Tuning a minibinder against a Paenibacillus DUF3024 protein

The starting design is a helical minibinder of 69 residues that sits against the strands and neighbouring loops of a DUF3024 domain-containing protein from Paenibacillus. All structures and binding changes here come from a computer model, not from measurement.

Target sequence: MDDFTKKRIQKIMDNYTQNAVPEHVKSQMKVNYKIRGNHVTLIEERQAFRSEQWVEMPVAQFRLDEKAWKIYWQDSKGRWHFIDDIEPNEDFETQLKIVDEGHNGMFWG

Starting binder: SALVEELFDEFVAEMRAKGTDNYNQDMVFDFVERALKAKGLLGNFDEDSFVTLVSKLQERLNAYYDALQ

Folding the sequences together gives this model.
């Protein structure tokens, strides 16, 4: 994605991930993201039981395709699948809201 | 594309040689990087076009392995 779009996505995701978890839970749970090319991956991190190590669990992946953002989910084998009942959309914040709201319990396991 | 089908054939051949159909996206990324280097083509791809190629290969693989189930 171009630098302008990338910077906009970074601002949206920085704000989202800073505010996604209530303060009293932040010692046990974080929300982060990674950008790789035209992919934006939303990641949940949880502290393992009786450990100081954090385990990363991907939640969703947004892929920019022909000016529209497609939403992907990850199966138990680590393979990403397009969600065909979620319409691709040019507005990233609209797509992020769909994932944040859970889409019938599909995200945030 | 002809490149995606070539990479698909090679990936499936590697999986058969290992006796497994178990793969994730990291394995597809690593494979595409190795294969493009071996073909002398890695320099033709920037980050966006590389990630797009990986995505196309992954979707091709998902369709193939899902049809075997």
């Amino acid at each position: 994605m171009d630098d302008f779009t990338k910077k906009r996505i970074q601002k949206i995701m920085d704000n989202y991930t800073q505010n996604a978890v209530p303060e009293h839970v932040k010692s046990q749970m974080k929300v982060n993201y990674k950008i790789r090319g035209n992919h934006v991956t939303l990641i949940e991190e949880r502290q393992a039981f009786r450990s100081e190590q954090w385990v990363e669990m991907p939640v969703a992946q947004f892929r920019l395709d022909e000016k529209a953002w497609k939403i992907y989910w990850q199966d138990s084998k680590g393979r990403w699948h397009f969600i065909d009942d979620i319409e691709p959309n040019e507005d990233f914040e609209t797509q992020l809201k769909i994932v944040d709201e859970g889409h019938n319990g599909m995200f945030w396991g | 594309s002809a490149l995606v089908e070539e990479l698909f054939d090679e990936f499936v051949a590697e999986m058969r040689a290992k006796g497994t159909d178990n793969y994730n996206q990291d394995m597809v990324f690593d494979f595409v990087e190795r294969a493009l280097k071996a073909k002398g083509l890695l320099g033709n791809f920037d980050e966006d076009s590389f990630v797009t190629l990986v995505s196309k290969l992954q979707e091709r693989l998902n369709a193939y392995y899902d049809a075997l189930q």

The binder's third helix supplies much of the interface. Its Glu47, Asp48, Val51 and Thr52 lie along the target's Arg36 to His39, while Ser55, Gln58 and Glu59 meet target Arg63. From the second helix, Gln25 rests on target Trp80 and Phe29 on target Arg36. The binder loop from Asp21 to Asn24 runs beside target Gly78 and Arg79. Each mutant is compared with the template, meaning the best design so far.

Problem: Binder Tyr23 lies against target Arg79 and forms a backbone hydrogen bond with it, while Gln69 has no lasting contact. Would Y23N/Q69F likely compromise the binder's hold?

Solution: Yes, a weaker hold is predicted, and the template stays. The mutant cannot be placed reliably. Losing the ring against Arg79 may matter, but the two mutations cannot be separated.

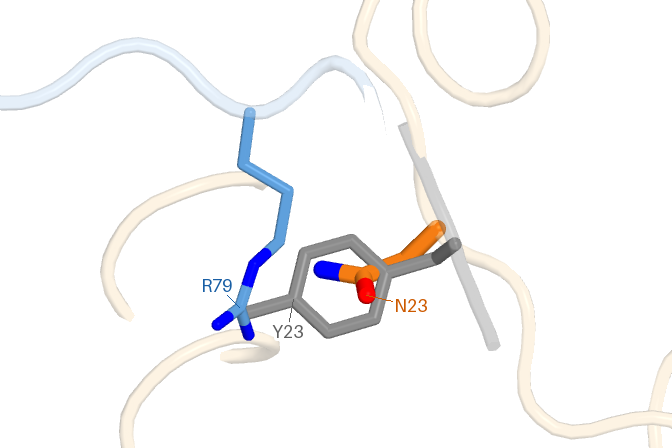
Y23N beside target Arg79, with the old side chain in gray, the new one in orange and the target in blue. Here and below, any dashes link polar atoms that lie close in one sampled model; the text goes by what most predictions agree on, which may be fewer bonds.

Problem: Binder Glu47 and Asp48 both touch target Gly37, and Asp48 hydrogen bonds to the backbone of target Met1 and Asn38. How should E47K/D48E rank against the template?

Solution: Far below it in predicted binding, with no dependable pose. Lysine may be unwelcome near target Arg36, or the longer glutamate may miss the backbone bonds.

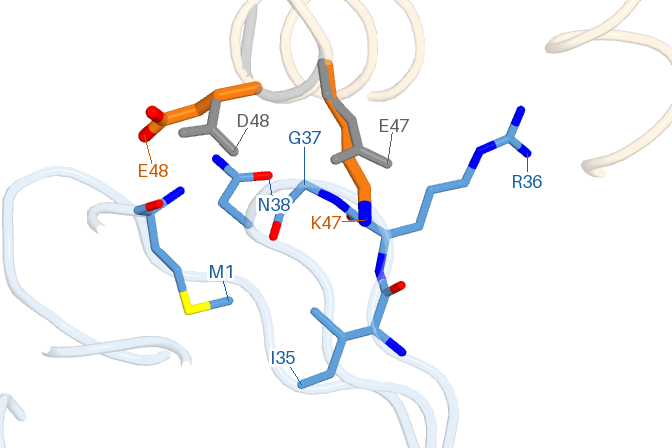
E47K/D48E laid onto the earlier design's pose, with target Met1 and Ile35 to Asn38.

Problem: Binder Ser55 hydrogen bonds to target Arg63. Suppose someone swaps in S55Y. Is that an upgrade for binding?

Solution: No, it is a predicted downgrade. The binder's placement becomes uncertain, perhaps because a bulky ring fits poorly where a small polar group meets the arginine.

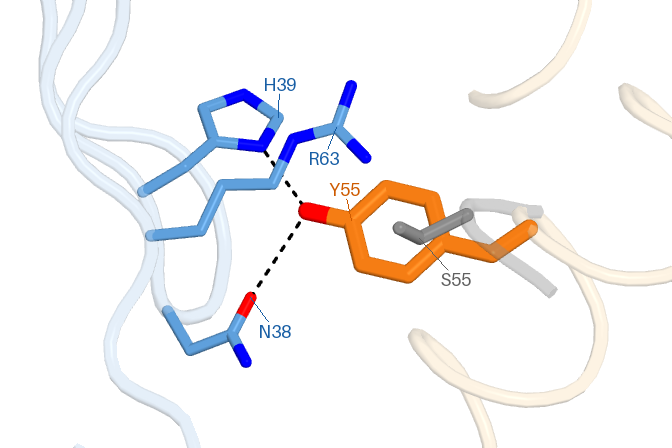
S55Y with target Asn38, His39 and Arg63.

Problem: Binder Thr52 hydrogen bonds to target Asn38. Is binding better after T52V, or not?

Solution: Not better; it is computed to be about the same, so threonine stays. Valine lacks the hydroxyl and only grazes Asn38, while binder Ser55 switches from target Arg63 to His39. The threonine's bond appears dispensable.

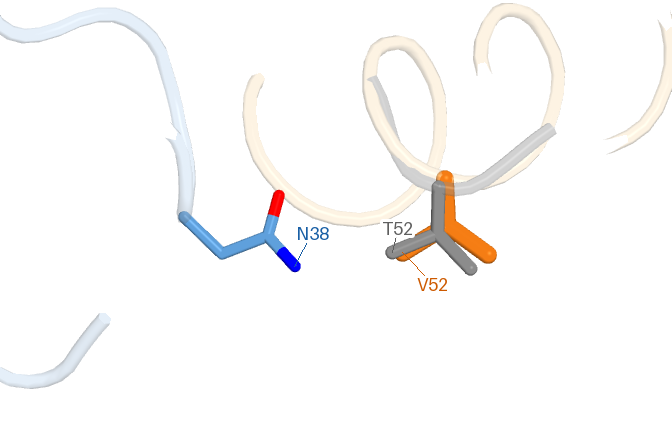
T52V beside target Asn38.

Problem: Binder Tyr23 leans on target Arg79, and Ser55 bonds to target Arg63. If we make Y23G/S55D, do we lose affinity?

Solution: No, we gain predicted affinity, and this mutant becomes the template. Asp55 forms a salt bridge with Arg63 and both touches and hydrogen bonds to target His39. Gly23 hardly reaches Arg79, while binder Asp21 gains a salt bridge to target Lys77. A short acid plausibly suits the histidine and arginine, though this mutant alone cannot divide the credit.

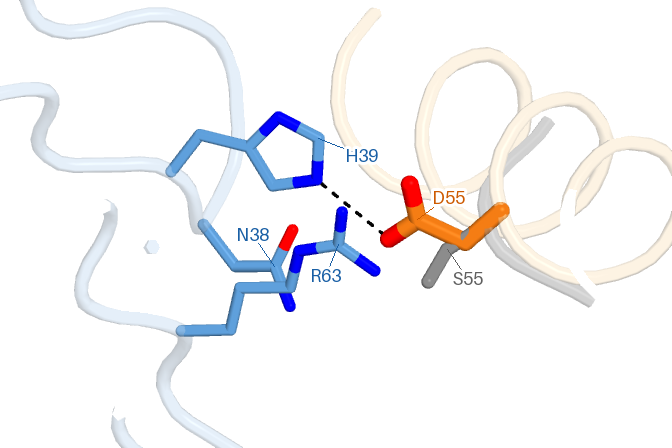
S55D with target Asn38, His39 and Arg63.

Problem: Binder Asp21 now pairs with target Lys77 and has a backbone hydrogen bond to target Arg79. Is D21E expected to increase affinity?

Solution: No; little change is expected, and aspartate stays. The longer Glu21 holds no consistent contact, so the contacts do not explain why the loss costs so little.

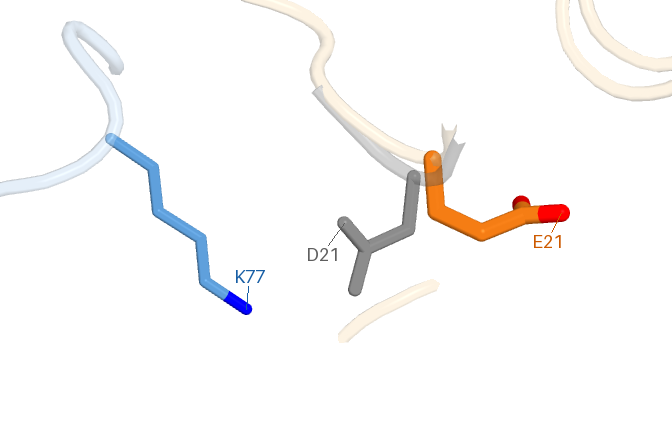
D21E beside target Lys77.

Problem: Binder Asp48 hydrogen bonds to the backbone of target Met1. Would D48F likely loosen the binder's hold?

Solution: Yes, the modelled hold is far weaker. Phe48 rests on target Asn38, and binder Phe29 loses touch with target His39. A ring cannot replace the acid's hydrogen bond, which probably accounts for part of the loss.

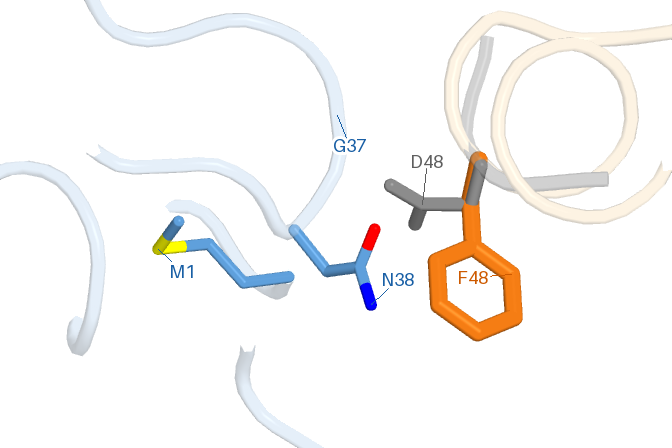
D48F with target Met1, Gly37 and Asn38.

Problem: Binder Glu47 lies against target Arg36 and Gly37. Where should E47R rank relative to the template?

Solution: Far below it in computed binding. Arg47 keeps the Gly37 contact but leaves Arg36, and a new bond from binder Gln25 to target His39 does not compensate. Repulsion between the arginines is a likely cause.

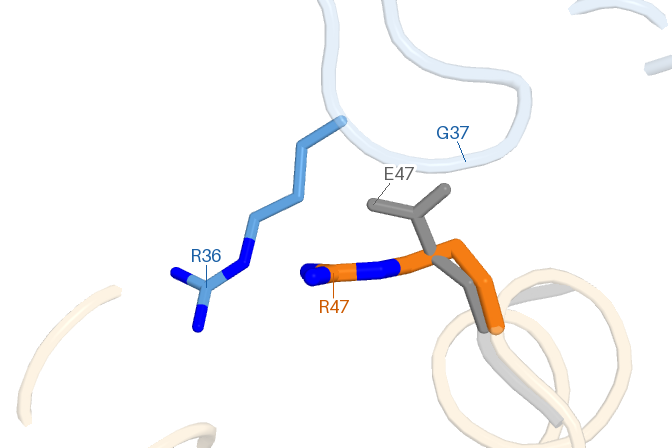
E47R with target Arg36 and Gly37.

Problem: Binder Asn22 only brushes target Lys77 and Arg79. Would swapping in N22Q be an upgrade?

Solution: Yes, a predicted upgrade, and it joins the template. Gln22 itself just skims target Ser76, Lys77 and Arg79. Around it, binder Gly23 and Asn24 gain backbone-to-backbone hydrogen bonds with Lys77, and Asp21 settles against that lysine, while binder Gln25 gives up bonds to target Gly78 and Trp80. The benefit seems to come from repositioning the loop.

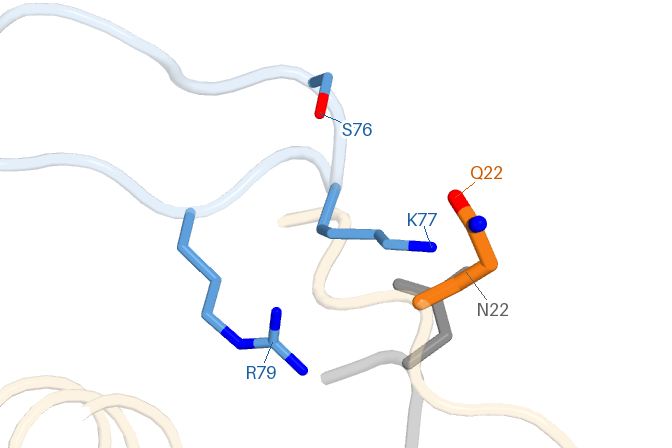
N22Q with target Ser76, Lys77 and Arg79.

Problem: Binder Gln25 hydrogen bonds to target Gln61 and rests on Trp80, while binder Asp48 bonds to the backbone of target Met1. Is binding better after Q25S/D48Y, or not?

Solution: Not. It is predicted to be much worse, and no trustworthy pose emerges. Serine may be too short for the glutamine's partners, and tyrosine recalls the ring in D48F, but either mutation could be responsible.

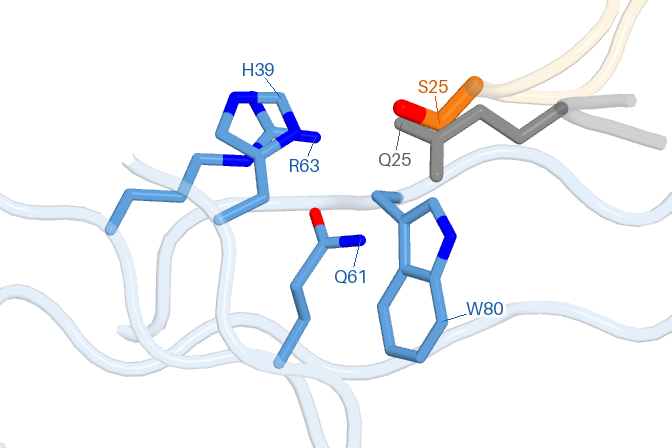
Q25S with target His39, Gln61, Arg63 and Trp80.

Problem: Binder Asp55 engages target His39 and Arg63. If we make D55S, do we lose affinity?

Solution: Yes, predicted affinity falls sharply. Serine keeps a hydrogen bond to His39 but cannot form the salt bridge, and the binder loop loses its backbone bonds to target Lys77. This reversal isolates position 55 and suggests that its charge contributes to the gain from Y23G/S55D.

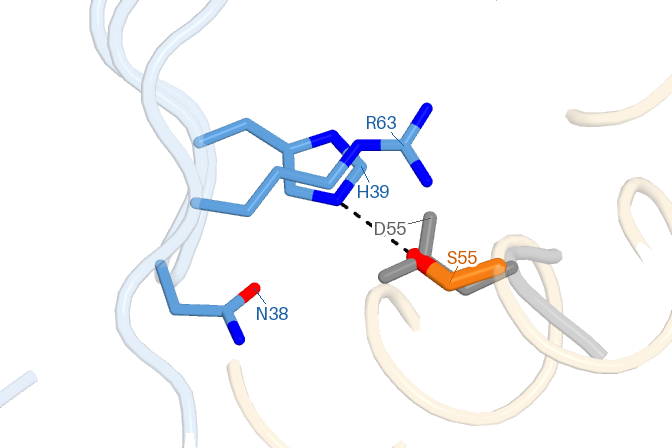
D55S with target Asn38, His39 and Arg63.

Problem: Binder Glu47 sits on target Arg36 and Gly37. Is E47N expected to raise affinity?

Solution: No; a large decrease is expected. Asn47 scarcely reaches Gly37, and binder Asp21 lets go of target Lys77 and Arg79, although binder Asp26 gains a salt bridge to Arg36. Since a neutral residue also fares badly, glutamate's length or negative charge probably matters.

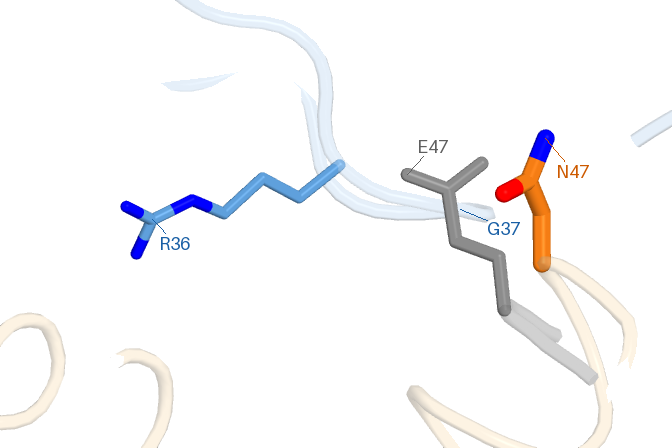
E47N with target Arg36 and Gly37.

Problem: Binder Gln22 makes only glancing contact with target Ser76, Lys77 and Arg79. Would Q22Y likely compromise the hold?

Solution: Yes, severely, according to the prediction. Tyr22 lies against Arg79, but binder Gly23 loses its backbone bond to Lys77 and Asp21 its bond to Arg79. The ring seems to win its own contact by pulling the loop out of place.

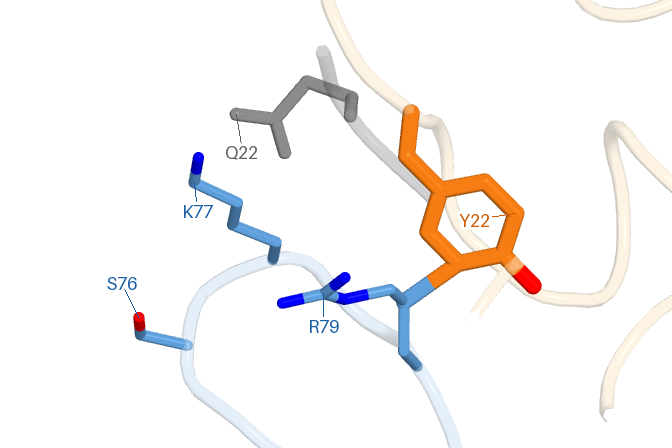
Q22Y with target Ser76, Lys77 and Arg79.

Problem: E47I puts a branched, nonpolar side chain where binder Glu47 meets target Arg36 and Gly37. How should it rank against the template?

Solution: Far below it in predicted binding. Without a reliable pose there are no contacts to inspect, but isoleucine lacks both the reach and the charge that seem useful here.

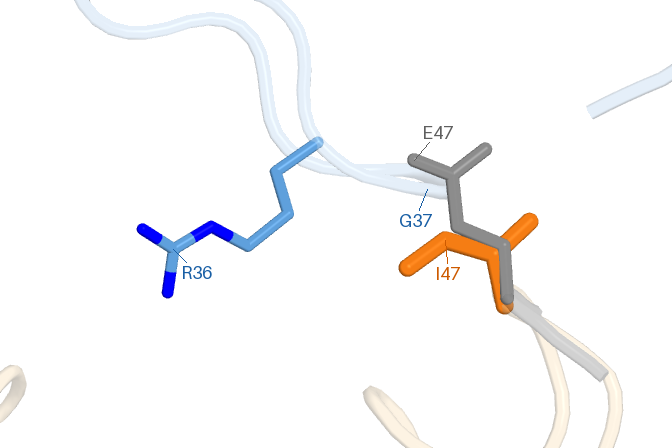
E47I with target Arg36 and Gly37.

Problem: Binder Phe29 rests on target Arg36, and binder Tyr65 on target Arg79. Suppose someone swaps in F29V/Y65Q. Is that an upgrade?

Solution: No, it is a steep predicted downgrade, with the binding position unresolved. Aromatic rings offer broad surfaces to arginine side chains, and removing both may strip that support. The share of each is unknown.

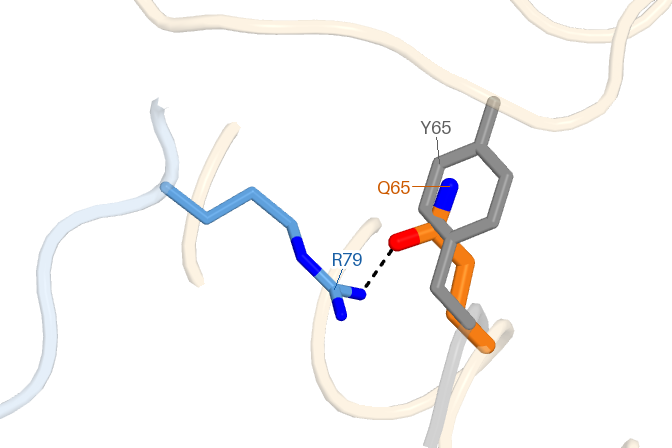
Y65Q beside target Arg79.

Problem: Binder Asn62 hydrogen bonds to the backbone of target Trp80. Does N62H make binding better, or not?

Solution: It does not; modelled binding is far worse. His62 loses that bond and leans on target Arg79, while binder Asp21 and Gly23 lose backbone bonds to the target. The bulkier ring probably cannot reproduce the amide's geometry, and new contacts elsewhere fail to make up for it.

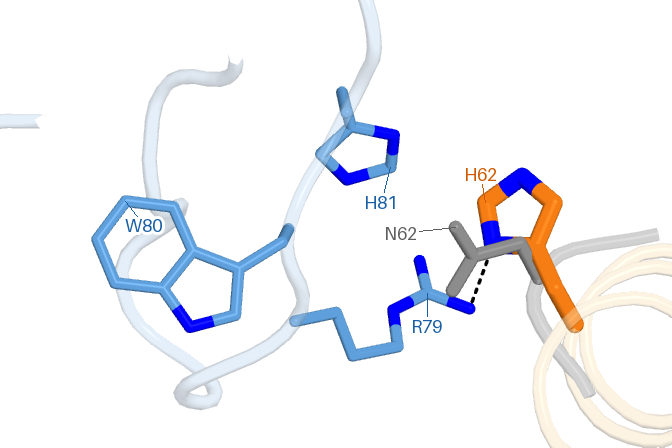
N62H with target Arg79, Trp80 and His81.

Problem: Binder Asp66, on the third helix, has no persistent contact with the target. If we make D66E, do we lose affinity?

Solution: No, predicted affinity rises, and Glu66 enters the template. It has no stable partner either, so the contacts leave this gain unexplained. Glutamate's greater preference for helices is one possibility.

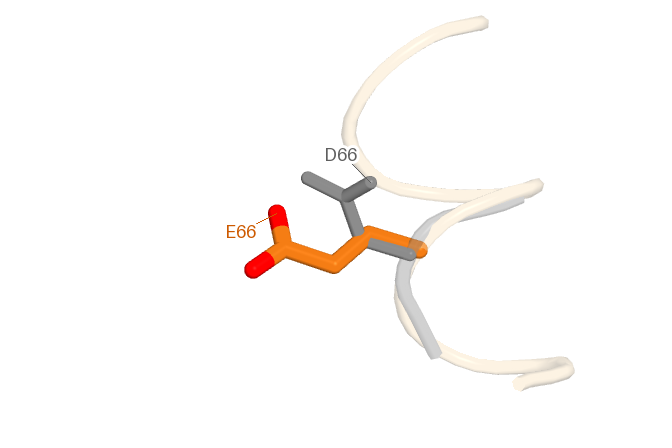
D66E, with no target residue near enough to be drawn.

Problem: Binder Asn24 bonds backbone to backbone with target Lys77. Is N24W expected to increase affinity?

Solution: No; a large drop is expected, and the mutant finds no convincing placement. Although the bond belongs to the backbone, tryptophan may crowd the loop or disfavor a turn that asparagine readily adopts.

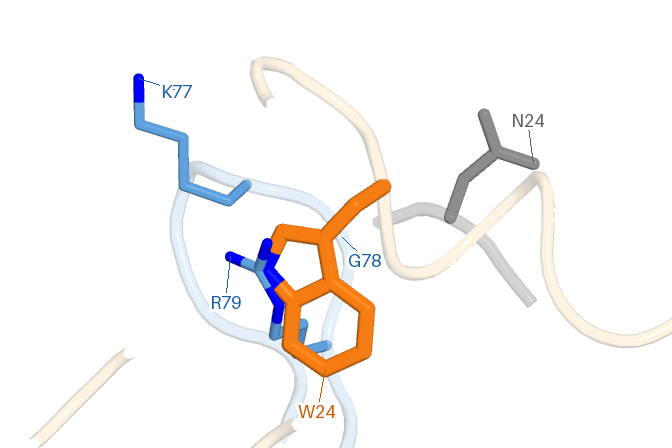
N24W laid onto the earlier design's pose, with target Lys77, Gly78 and Arg79.

Problem: Binder Gln22 lightly brushes target Lys77 and Arg79. Would Q22F likely weaken the binder's hold?

Solution: Yes, the predicted hold is much weaker, and the template stays. Phe22 gains packing and a backbone hydrogen bond with Arg79, but binder Gly23 and Asn24 lose their backbone bonds to Lys77. As with tyrosine, a ring here appears to disturb the loop's pairing.

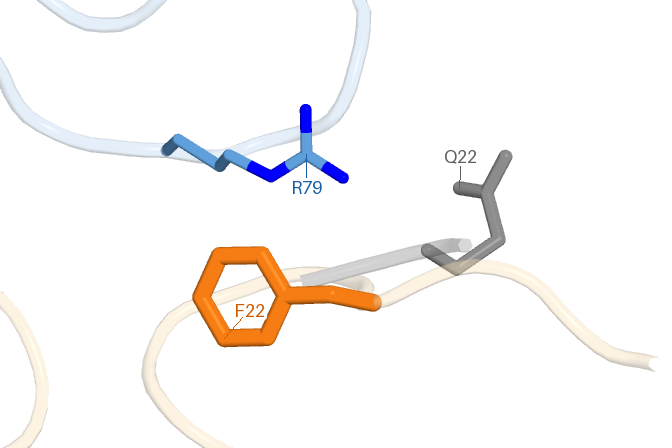
Q22F beside target Arg79, with the old binder laid onto the new pose.

The best design overall carries N22Q/Y23G/S55D/D66E. Its predicted binding is far better than that of the starting design, and its interface is modelled with confidence.

Final binder: SALVEELFDEFVAEMRAKGTDQGNQDMVFDFVERALKAKGLLGNFDEDSFVTLVDKLQERLNAYYEALQ

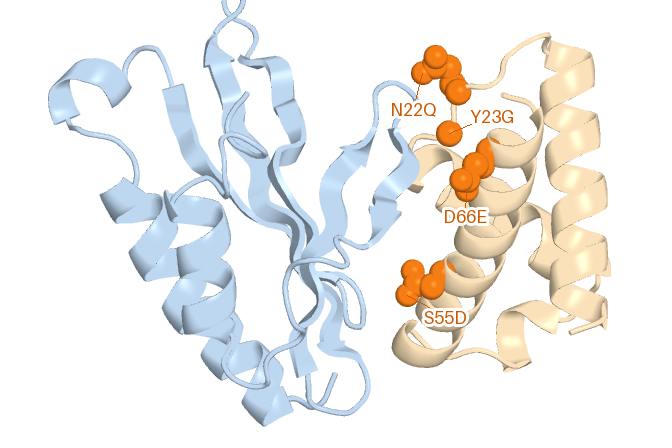
The final complex, with the target in pale blue, the binder in pale orange and the side chains that differ from the start as orange spheres.

For this arginine-rich target surface, the predictions favor well-placed acids along the binder's third helix: Asp55 against target His39 and Arg63, Glu47 beside target Arg36 and Gly37, and Asp48 at the backbone of target Met1. They also favor the small amide of binder Asn62 at the backbone of target Trp80, and glutamate over aspartate at binder position 66, for reasons the contacts do not reveal.

In the binder loop, the preferred combination is Gln22, Gly23 and Asn24, with the backbone paired to target Lys77. Binder Gln25, Phe29, Val51 and Tyr65 supply further packing, though none is tested alone. Positions 21 and 52 tolerate the conservative mutations tried.

The predictions argue against aromatic rings at binder positions 22, 24, 48 and 55, histidine at 62, and giving up the acid at 47, 48 or 55. They also warn against gaining a contact with target Arg79 at the cost of the loop's backbone bonds to Lys77.